# Nanobody replacements against a holo-[acyl-carrier-protein] synthase

Target, holo-[acyl-carrier-protein] synthase from Synergistales: MIKGTGVDLCSIPRMKLHIRSEKFLKRVFSEEEISFALSKACPEQHFAGYYAAREALAKALTLGLWDMGLKNAWVVHGKMGEPQFSFNDILIKILAERGISKAWLSISHERDMAIAFVILEA

Starting binder, a nanobody (VHH): EVQLVESGGGLVQPGGSLRLSCAASGFTLRNVYGIGWVRRAPGKGEELVAYLIISSDITWYADSVKGRFTISADISKNTAYLQMNSLRVEDTAVYYCARLKGWQNGGITIDYWGQGTLVTVSS

Folding the sequences together gives this model.
Amino acid sequence: MIKGTGVDLCSIPRMKLHIRSEKFLKRVFSEEEISFALSKACPEQHFAGYYAAREALAKALTLGLWDMGLKNAWVVHGKMGEPQFSFNDILIKILAERGISKAWLSISHERDMAIAFVILEA
Amino acid sequence: EVQLVESGGGLVQPGGSLRLSCAASGFTLRNVYGIGWVRRAPGKGEELVAYLIISSDITWYADSVKGRFTISADISKNTAYLQMNSLRVEDTAVYYCARLKGWQNGGITIDYWGQGTLVTVSS
């Protein structure tokens, strides 16, 4: 049973400006995300995707980003490079209370935009 | 060697109760991420029915069993339990105890499970 869906768009050029601030990077993104994105040719593209993923997740949960917590969910990459959520126990508790056992994530980008789509299942 | 040995299955009438046990060996429940129960009914795929994250005591239940089943663990006995109340015919399945690795690939990841114990709910 689908428990929620969310989608969000994030500007890559705007993210490029924000990530010049080390304080912004550390406030928003996990160390894993920072290390991965900075190893790539276009870090701002990855960071925009990661931010969109957080927004899409919050929408799927019908929560504000502050209530969800920016650091409670982050993106990791599987063997084929596919994005997947990782959660700390704070987020897992929210998911468990809502009967959610699976969180699907897809991230794409085109030109100046990144998009993330989230499906939450029981 | 890692082993999970389920017991406590059997035949029970609708509305009855059973308590399944899962004895772990080759690792400790104190040090594992979590433990869960998966069932496979005839003609259906696998269904994760409950899990427990050991360190944080977070529990999850499938909608089909919520309010009727309770997962627990006794760390000192290295044993997990599934208390099943108000059993229904549709709860008939082989129940497997599962060791959880973490949250990956869009969900809770299982890295080992046992041979299973049969639960039959029938008049």

Residues are numbered sequentially along each chain, not by an antibody scheme. All structures and outcomes here are computed predictions, and none is measured.

The site spans a target helix carrying Asp89, Ile92, Lys93, Leu95 and Ala96, the loop after it, and the neighboring strands. From the binder's CDR2, Ile53 and Ile58 rest on the helix, Ser56 hydrogen-bonds to Asp89, and Trp60 covers Ala96, Gly99 and Ser101. From CDR3, Trp103 lies between helix and strands, Asn105 hydrogen-bonds to target Gln84, and Gly106 pairs backbones with target Ala103. Framework Asp63 forms a salt bridge with target Lys3.

## Trial 1: I53W

Binder Ile53, which sits against target Ile92, becomes tryptophan. Next to the running best, here the starting design, the I53W variant is predicted to bind the target worse. It has no reliable pose from which to read contacts, but the large indole may not fit beside the helix. Ile53 stays.

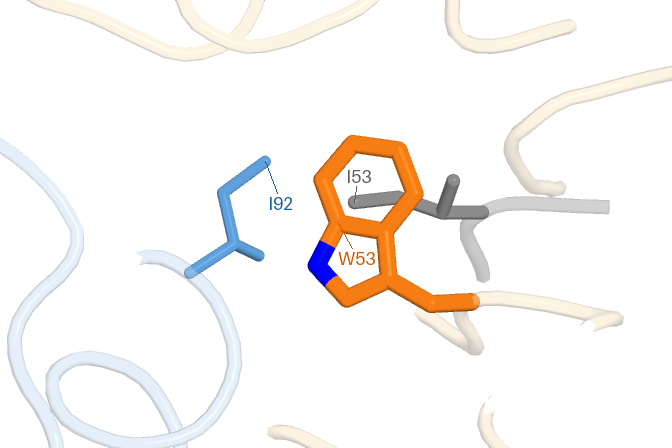
I53W near target Ile92, with the old side chain in gray, the new one in orange and target residues in blue. In every panel, a dashed line is a polar contact in that particular model; the description keeps to bonds found in a majority of the models.

## Trial 2: Y51H

Tyr51 in CDR2, which grazes target Ile92, Ala96 and Ile100, becomes histidine. In our computational screen, Y51H is predicted to weaken binding, and it is dropped. The binder's placement is uncertain. A smaller, more polar ring may be a poor neighbor for these nonpolar residues.

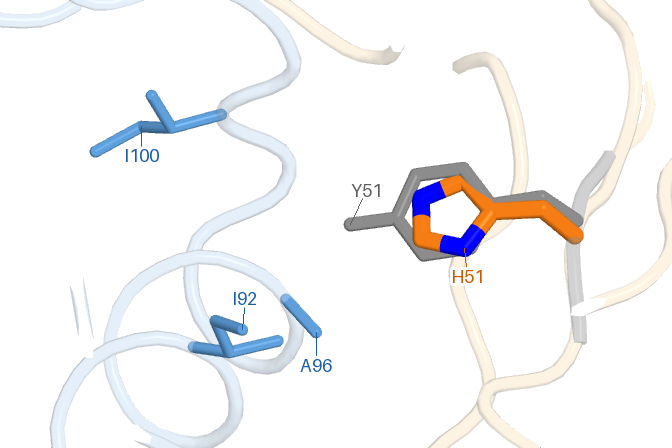
Y51H with target Ile92, Ala96 and Ile100.

## Trial 3: W103H

Histidine replaces CDR3 Trp103, which contacts target Phe87, Ile92, Leu95, Ser101 and Lys102. The W103H variant's affinity is estimated to be lower than that of the running best. No dependable pose emerges. Histidine probably covers too little of this largely hydrophobic patch, and Trp103 stays.

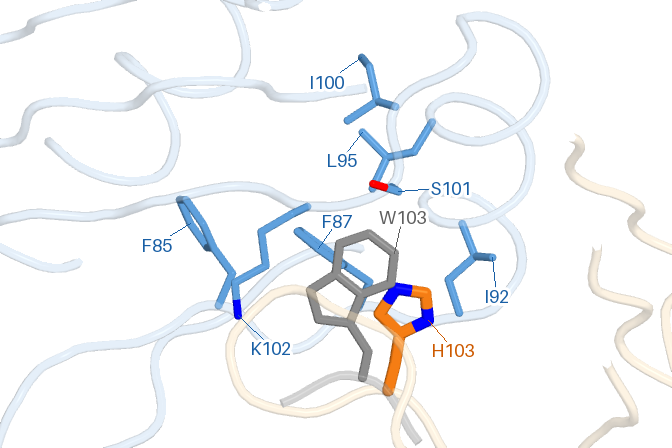
W103H among target residues including Phe87, Ile92, Leu95, Ser101 and Lys102.

## Trial 4: S55K

Ser55 in CDR2, at the edge of contact with target Asp89, becomes lysine. Next to the running best, the S55K variant is predicted to bind better, and it is carried forward.

Lys55 makes no persistent target contact, and binder Asn105 loses its backbone hydrogen bond to Gln84, so the contacts do not explain the gain. Longer-range attraction between the lysine and acidic Asp89 is one possibility.

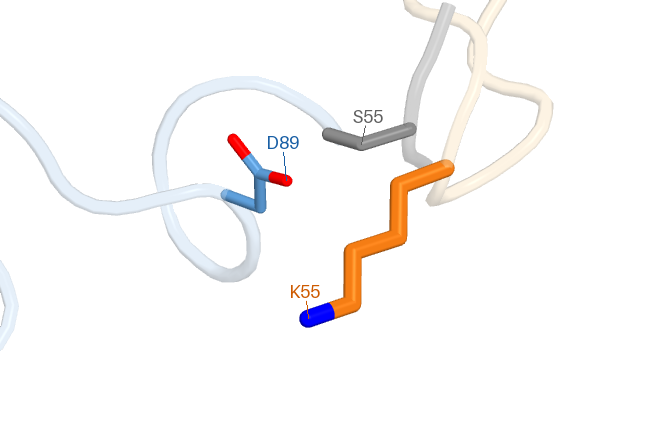
S55K beside target Asp89.

## Trial 5: I58V+N105T

Ile58 in CDR2, resting on target Asp89 and Lys93, becomes valine, while Asn105 in CDR3, against target Gln84, becomes threonine. In our screen, the pair is predicted to weaken binding greatly, and neither is kept.

The complex cannot be modelled with confidence. Valine may fall short of the helix, or branched threonine may distort CDR3; the trial does not separate the two.

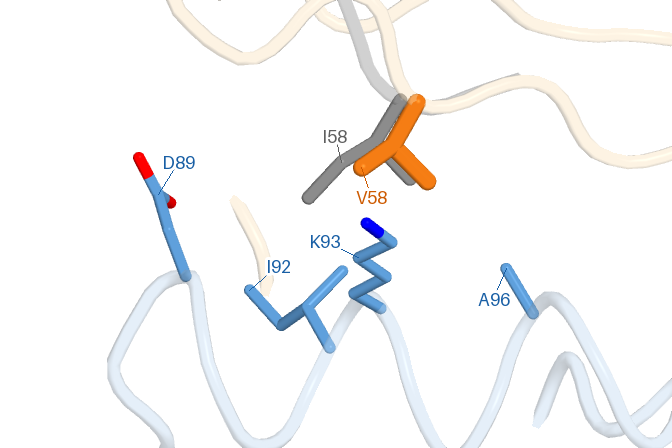
I58V with target Asp89, Ile92, Lys93 and Ala96.

## Trial 6: W103L+N105F

In CDR3, leucine replaces Trp103, which now contacts target Phe87, Ile92, Leu95 and Ser101, and phenylalanine replaces Asn105 beside target Gln84. The variant's affinity is estimated to be far lower than that of the running best, so both are discarded.

There is no trustworthy pose. Leucine is hydrophobic but lacks the indole's broad face, a reading consistent with W103H. A bulky ring beside polar Gln84 could also be responsible.

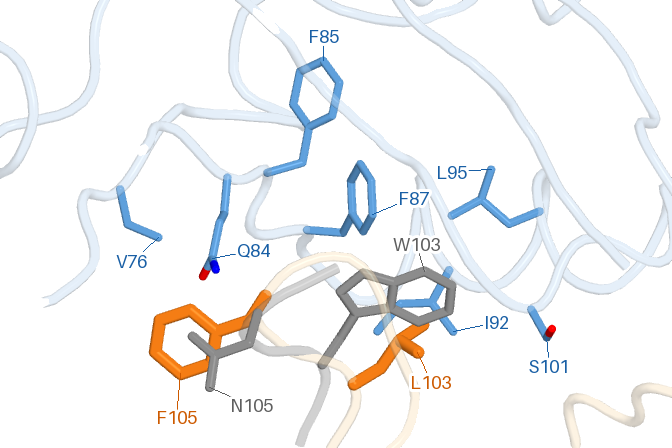
W103L+N105F with target residues including Gln84, Phe87, Ile92, Leu95 and Ser101.

## Trial 7: G106Q

Gly106 in CDR3, whose backbone hydrogen-bonds to that of target Ala103, becomes glutamine. Next to the running best, the G106Q variant is modelled to bind better, and the replacement joins S55K.

Gln106 keeps the backbone bond and also lies against target Trp104, while binder Trp103 gains contact with Ala103. The side chain likely covers strand surface that glycine cannot reach.

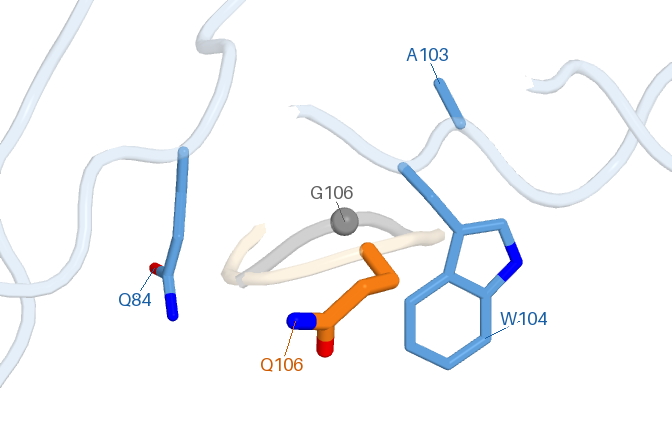
G106Q with target Gln84, Ala103 and Trp104.

## Trial 8: N31S+I110F

Asn31 in CDR1 becomes serine, and Ile110 in CDR3 becomes phenylalanine. Neither old residue has a lasting contact with the target. In our screen, N31S+I110F is predicted to strengthen binding, and both enter the running best.

The new residues also stay off the target, but binder Tyr33 gains a hydrogen bond to target Asp89. An indirect adjustment of the loops seems likely, though it cannot be assigned to either replacement.

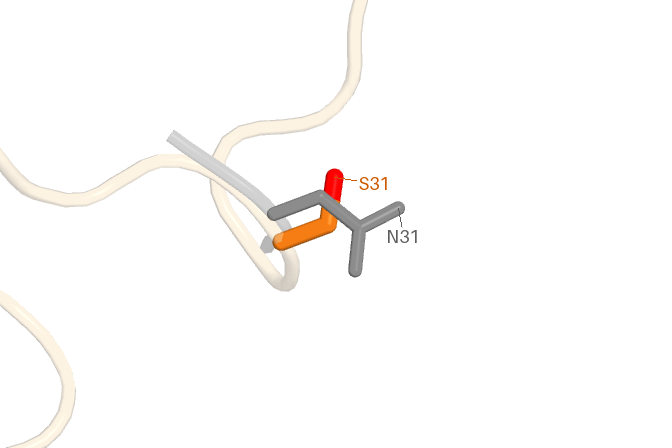
N31S, with no target residue close enough to be drawn.

## Trial 9: L100G+F110I

In CDR3, Leu100 becomes glycine and Phe110 returns to isoleucine. Neither touches the target consistently beforehand. The variant's affinity is estimated to be lower than that of the running best, which stands.

Both positions remain out of contact. Elsewhere, binder Ile58 reaches target Ile92, Trp103 reaches target Ile100, and Lys66 hydrogen-bonds to the backbone of target Glu97. However, binder Tyr33 and Ser56 lose their hydrogen bonds to Asp89, and Ser56 its packing there, which may outweigh those gains.

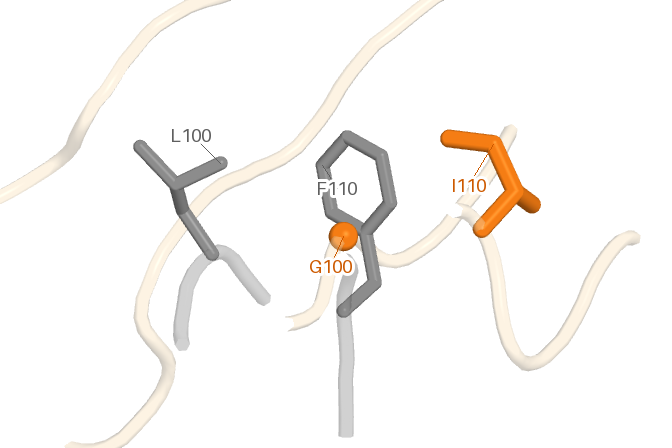
L100G+F110I, with no target residue near enough to be drawn.

## Trial 10: D57G

Asp57 in CDR2, which has no stable target contact, becomes glycine. Next to the running best, the D57G variant is expected to bind worse, and Asp57 stays.

Gly57 makes no contact either. Binder Ile108 gains a backbone hydrogen bond with target Ser101, but Ser56 loses its bond and packing with Asp89. Glycine may loosen the turn that presents Ser56.

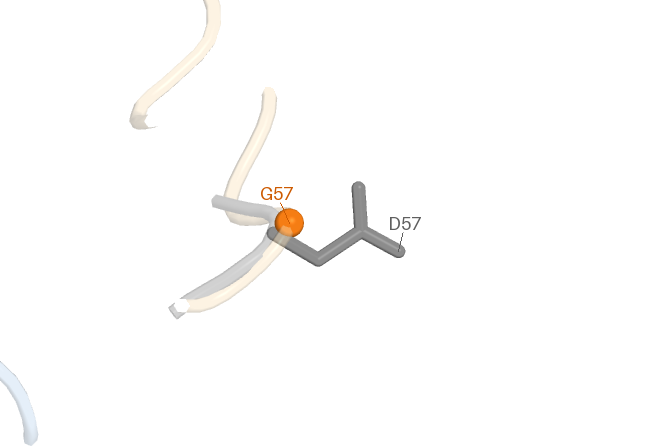
D57G, with no target residue within drawing range.

## Trial 11: T59I+L100G

Thr59 in CDR2, which brushes target Ala96, becomes isoleucine, and CDR3 Leu100, with no regular target contact, becomes glycine. In our screen, the pair is predicted to weaken binding and is set aside.

Ile59 still only brushes Ala96. Binder Ile58 gains contact with target Ile92 and Ile108 pairs backbones with target Ser101, but Tyr33 and Ser56 let go of Asp89. That loss occurs in both variants carrying L100G, which suggests that Leu100 supports the loops, although it is not tested alone.

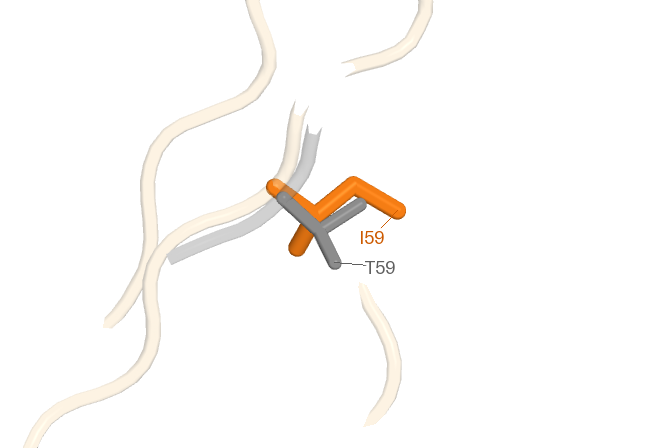
T59I, with no target residue close enough to appear.

## Trial 12: Y33G

Tyr33 in CDR1, hydrogen-bonded to target Asp89, becomes glycine. The Y33G variant's affinity is estimated to be far lower than that of the running best, so Tyr33 stays.

Gly33 has no sustained target contact, and new packing of binder Gln106 on target Gln84 and Ala103 does not compensate. The lost bond probably matters, as may the ring's support of neighboring loops.

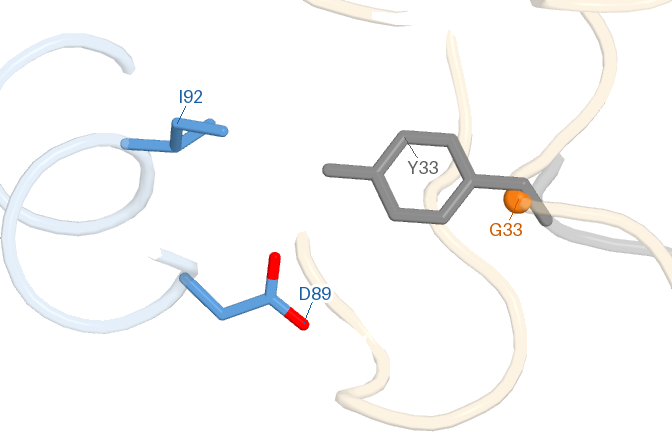
Y33G with target Asp89 and Ile92.

## Trial 13: I53V+T59L

In CDR2, Ile53, now only skimming target Asp89 and Ile92, becomes valine, and Thr59, in light contact with target Ala96, becomes leucine. Next to the running best, this variant is predicted to bind better, and both replacements are carried forward.

Val53 just reaches Asp89, and Leu59 just reaches Ala96. Target Ile92 gains contact with binder Ile58 and loses it with Trp103, while binder Ile108 forms a backbone hydrogen bond with target Ser101. That bond also appears in trials 10 and 11, but here the bonds to Asp89 survive, which may explain the difference. Neither replacement can be credited alone.

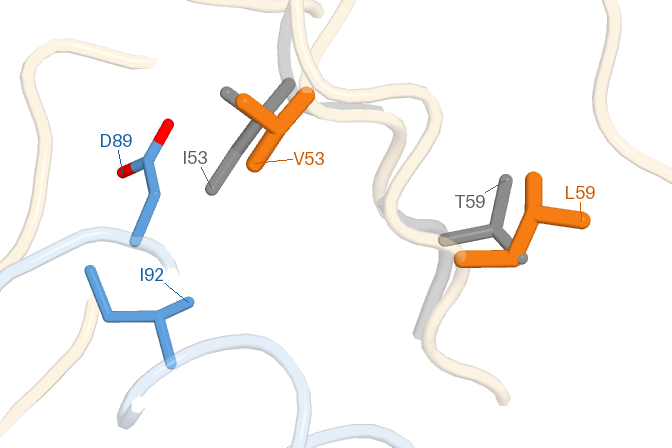
I53V+T59L with target Asp89 and Ile92.

## Trial 14: Y33G

Glycine replaces binder Tyr33 in the updated running best, where the tyrosine both hydrogen-bonds to target Asp89 and leans on it. In our screen, Y33G is predicted to weaken binding greatly, and it is rejected.

Gly33 makes no lasting contact, and binder Trp60 loses a hydrogen bond to the backbone of target Ile100. A large drop in both backgrounds suggests that Tyr33 anchors this side of the interface.

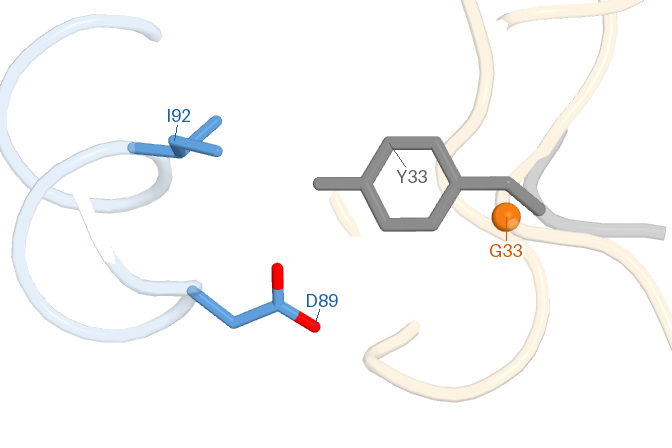
Y33G beside target Asp89 and Ile92.

## Trial 15: Y51F

Phenylalanine replaces CDR2 Tyr51, which still grazes target Ile92, Ala96 and Ile100. The Y51F variant's affinity is estimated to be close to that of the running best, and Tyr51 is retained.

Phe51 has no consistent target contact, while binder Ile108 gains packing against target Ser101. Taken with Y51H, this suggests that the hydroxyl is dispensable and that a nonpolar six-membered ring suits the position better than an imidazole.

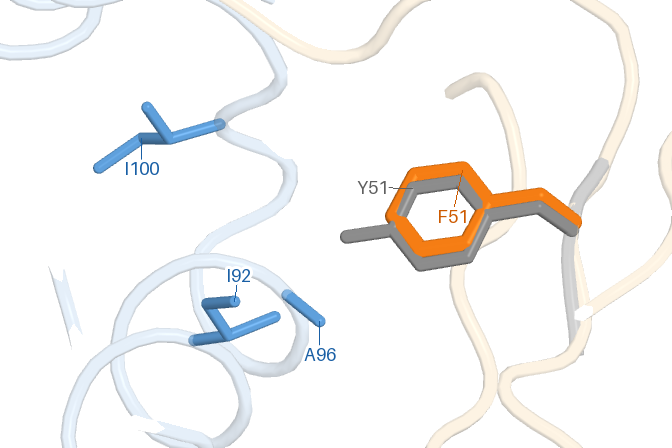
Y51F with target Ile92, Ala96 and Ile100.

## Final design: N31S+I53V+S55K+T59L+G106Q+I110F

The overall best is the design from trial 13. It is predicted to bind far better than the starting nanobody, and its interface is modelled with confidence.

Final sequence: EVQLVESGGGLVQPGGSLRLSCAASGFTLRSVYGIGWVRRAPGKGEELVAYLVIKSDILWYADSVKGRFTISADISKNTAYLQMNSLRVEDTAVYYCARLKGWQNQGITFDYWGQGTLVTVSS

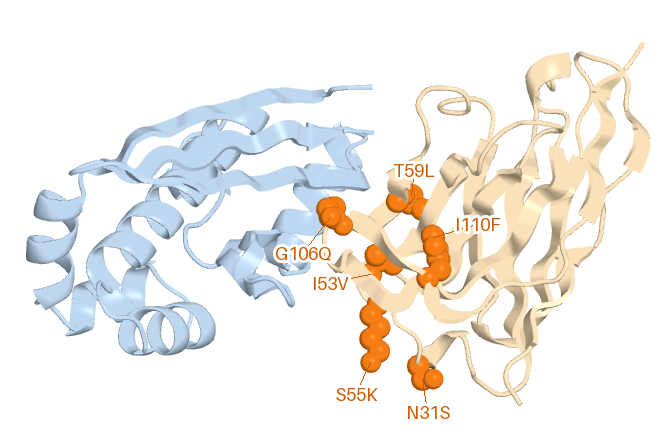
The whole final complex, with the target in pale blue, the binder in pale orange and side chains that differ from the start as orange spheres.

## What this target wants from a binder

The predictions favor hydrogen-bond donors aimed at target Asp89, supplied here by Tyr33 and Ser56, with Ile58 laid along the same helix. They also favor a broad aromatic side chain at binder position 103, over target Phe87 and Leu95. Binder Trp60, spanning the helix end and the following loop, and Asp63, paired with target Lys3, also carry the modelled interface, though neither is varied.

Along the target strand, the favored design pairs the backbones of Gln106 and Ile108 with Ala103 and Ser101, and position 106 has a side chain long enough to reach target Trp104. At the margins, the predictions favor lysine at binder position 55 and accept tyrosine or phenylalanine at 51. Ser31 with Phe110, and Val53 with Leu59, are supported only as pairs.

The predictions disfavor tryptophan at 53, histidine at 51 or 103, and glycine at 33, 57 and possibly 100, along with I58V+N105T and W103L+N105F. Residues that never touch the target still deserve care, since replacing them can shift the bonds to Asp89. Every variant seen to lose a hydrogen bond there is predicted to bind worse, whatever it gains elsewhere.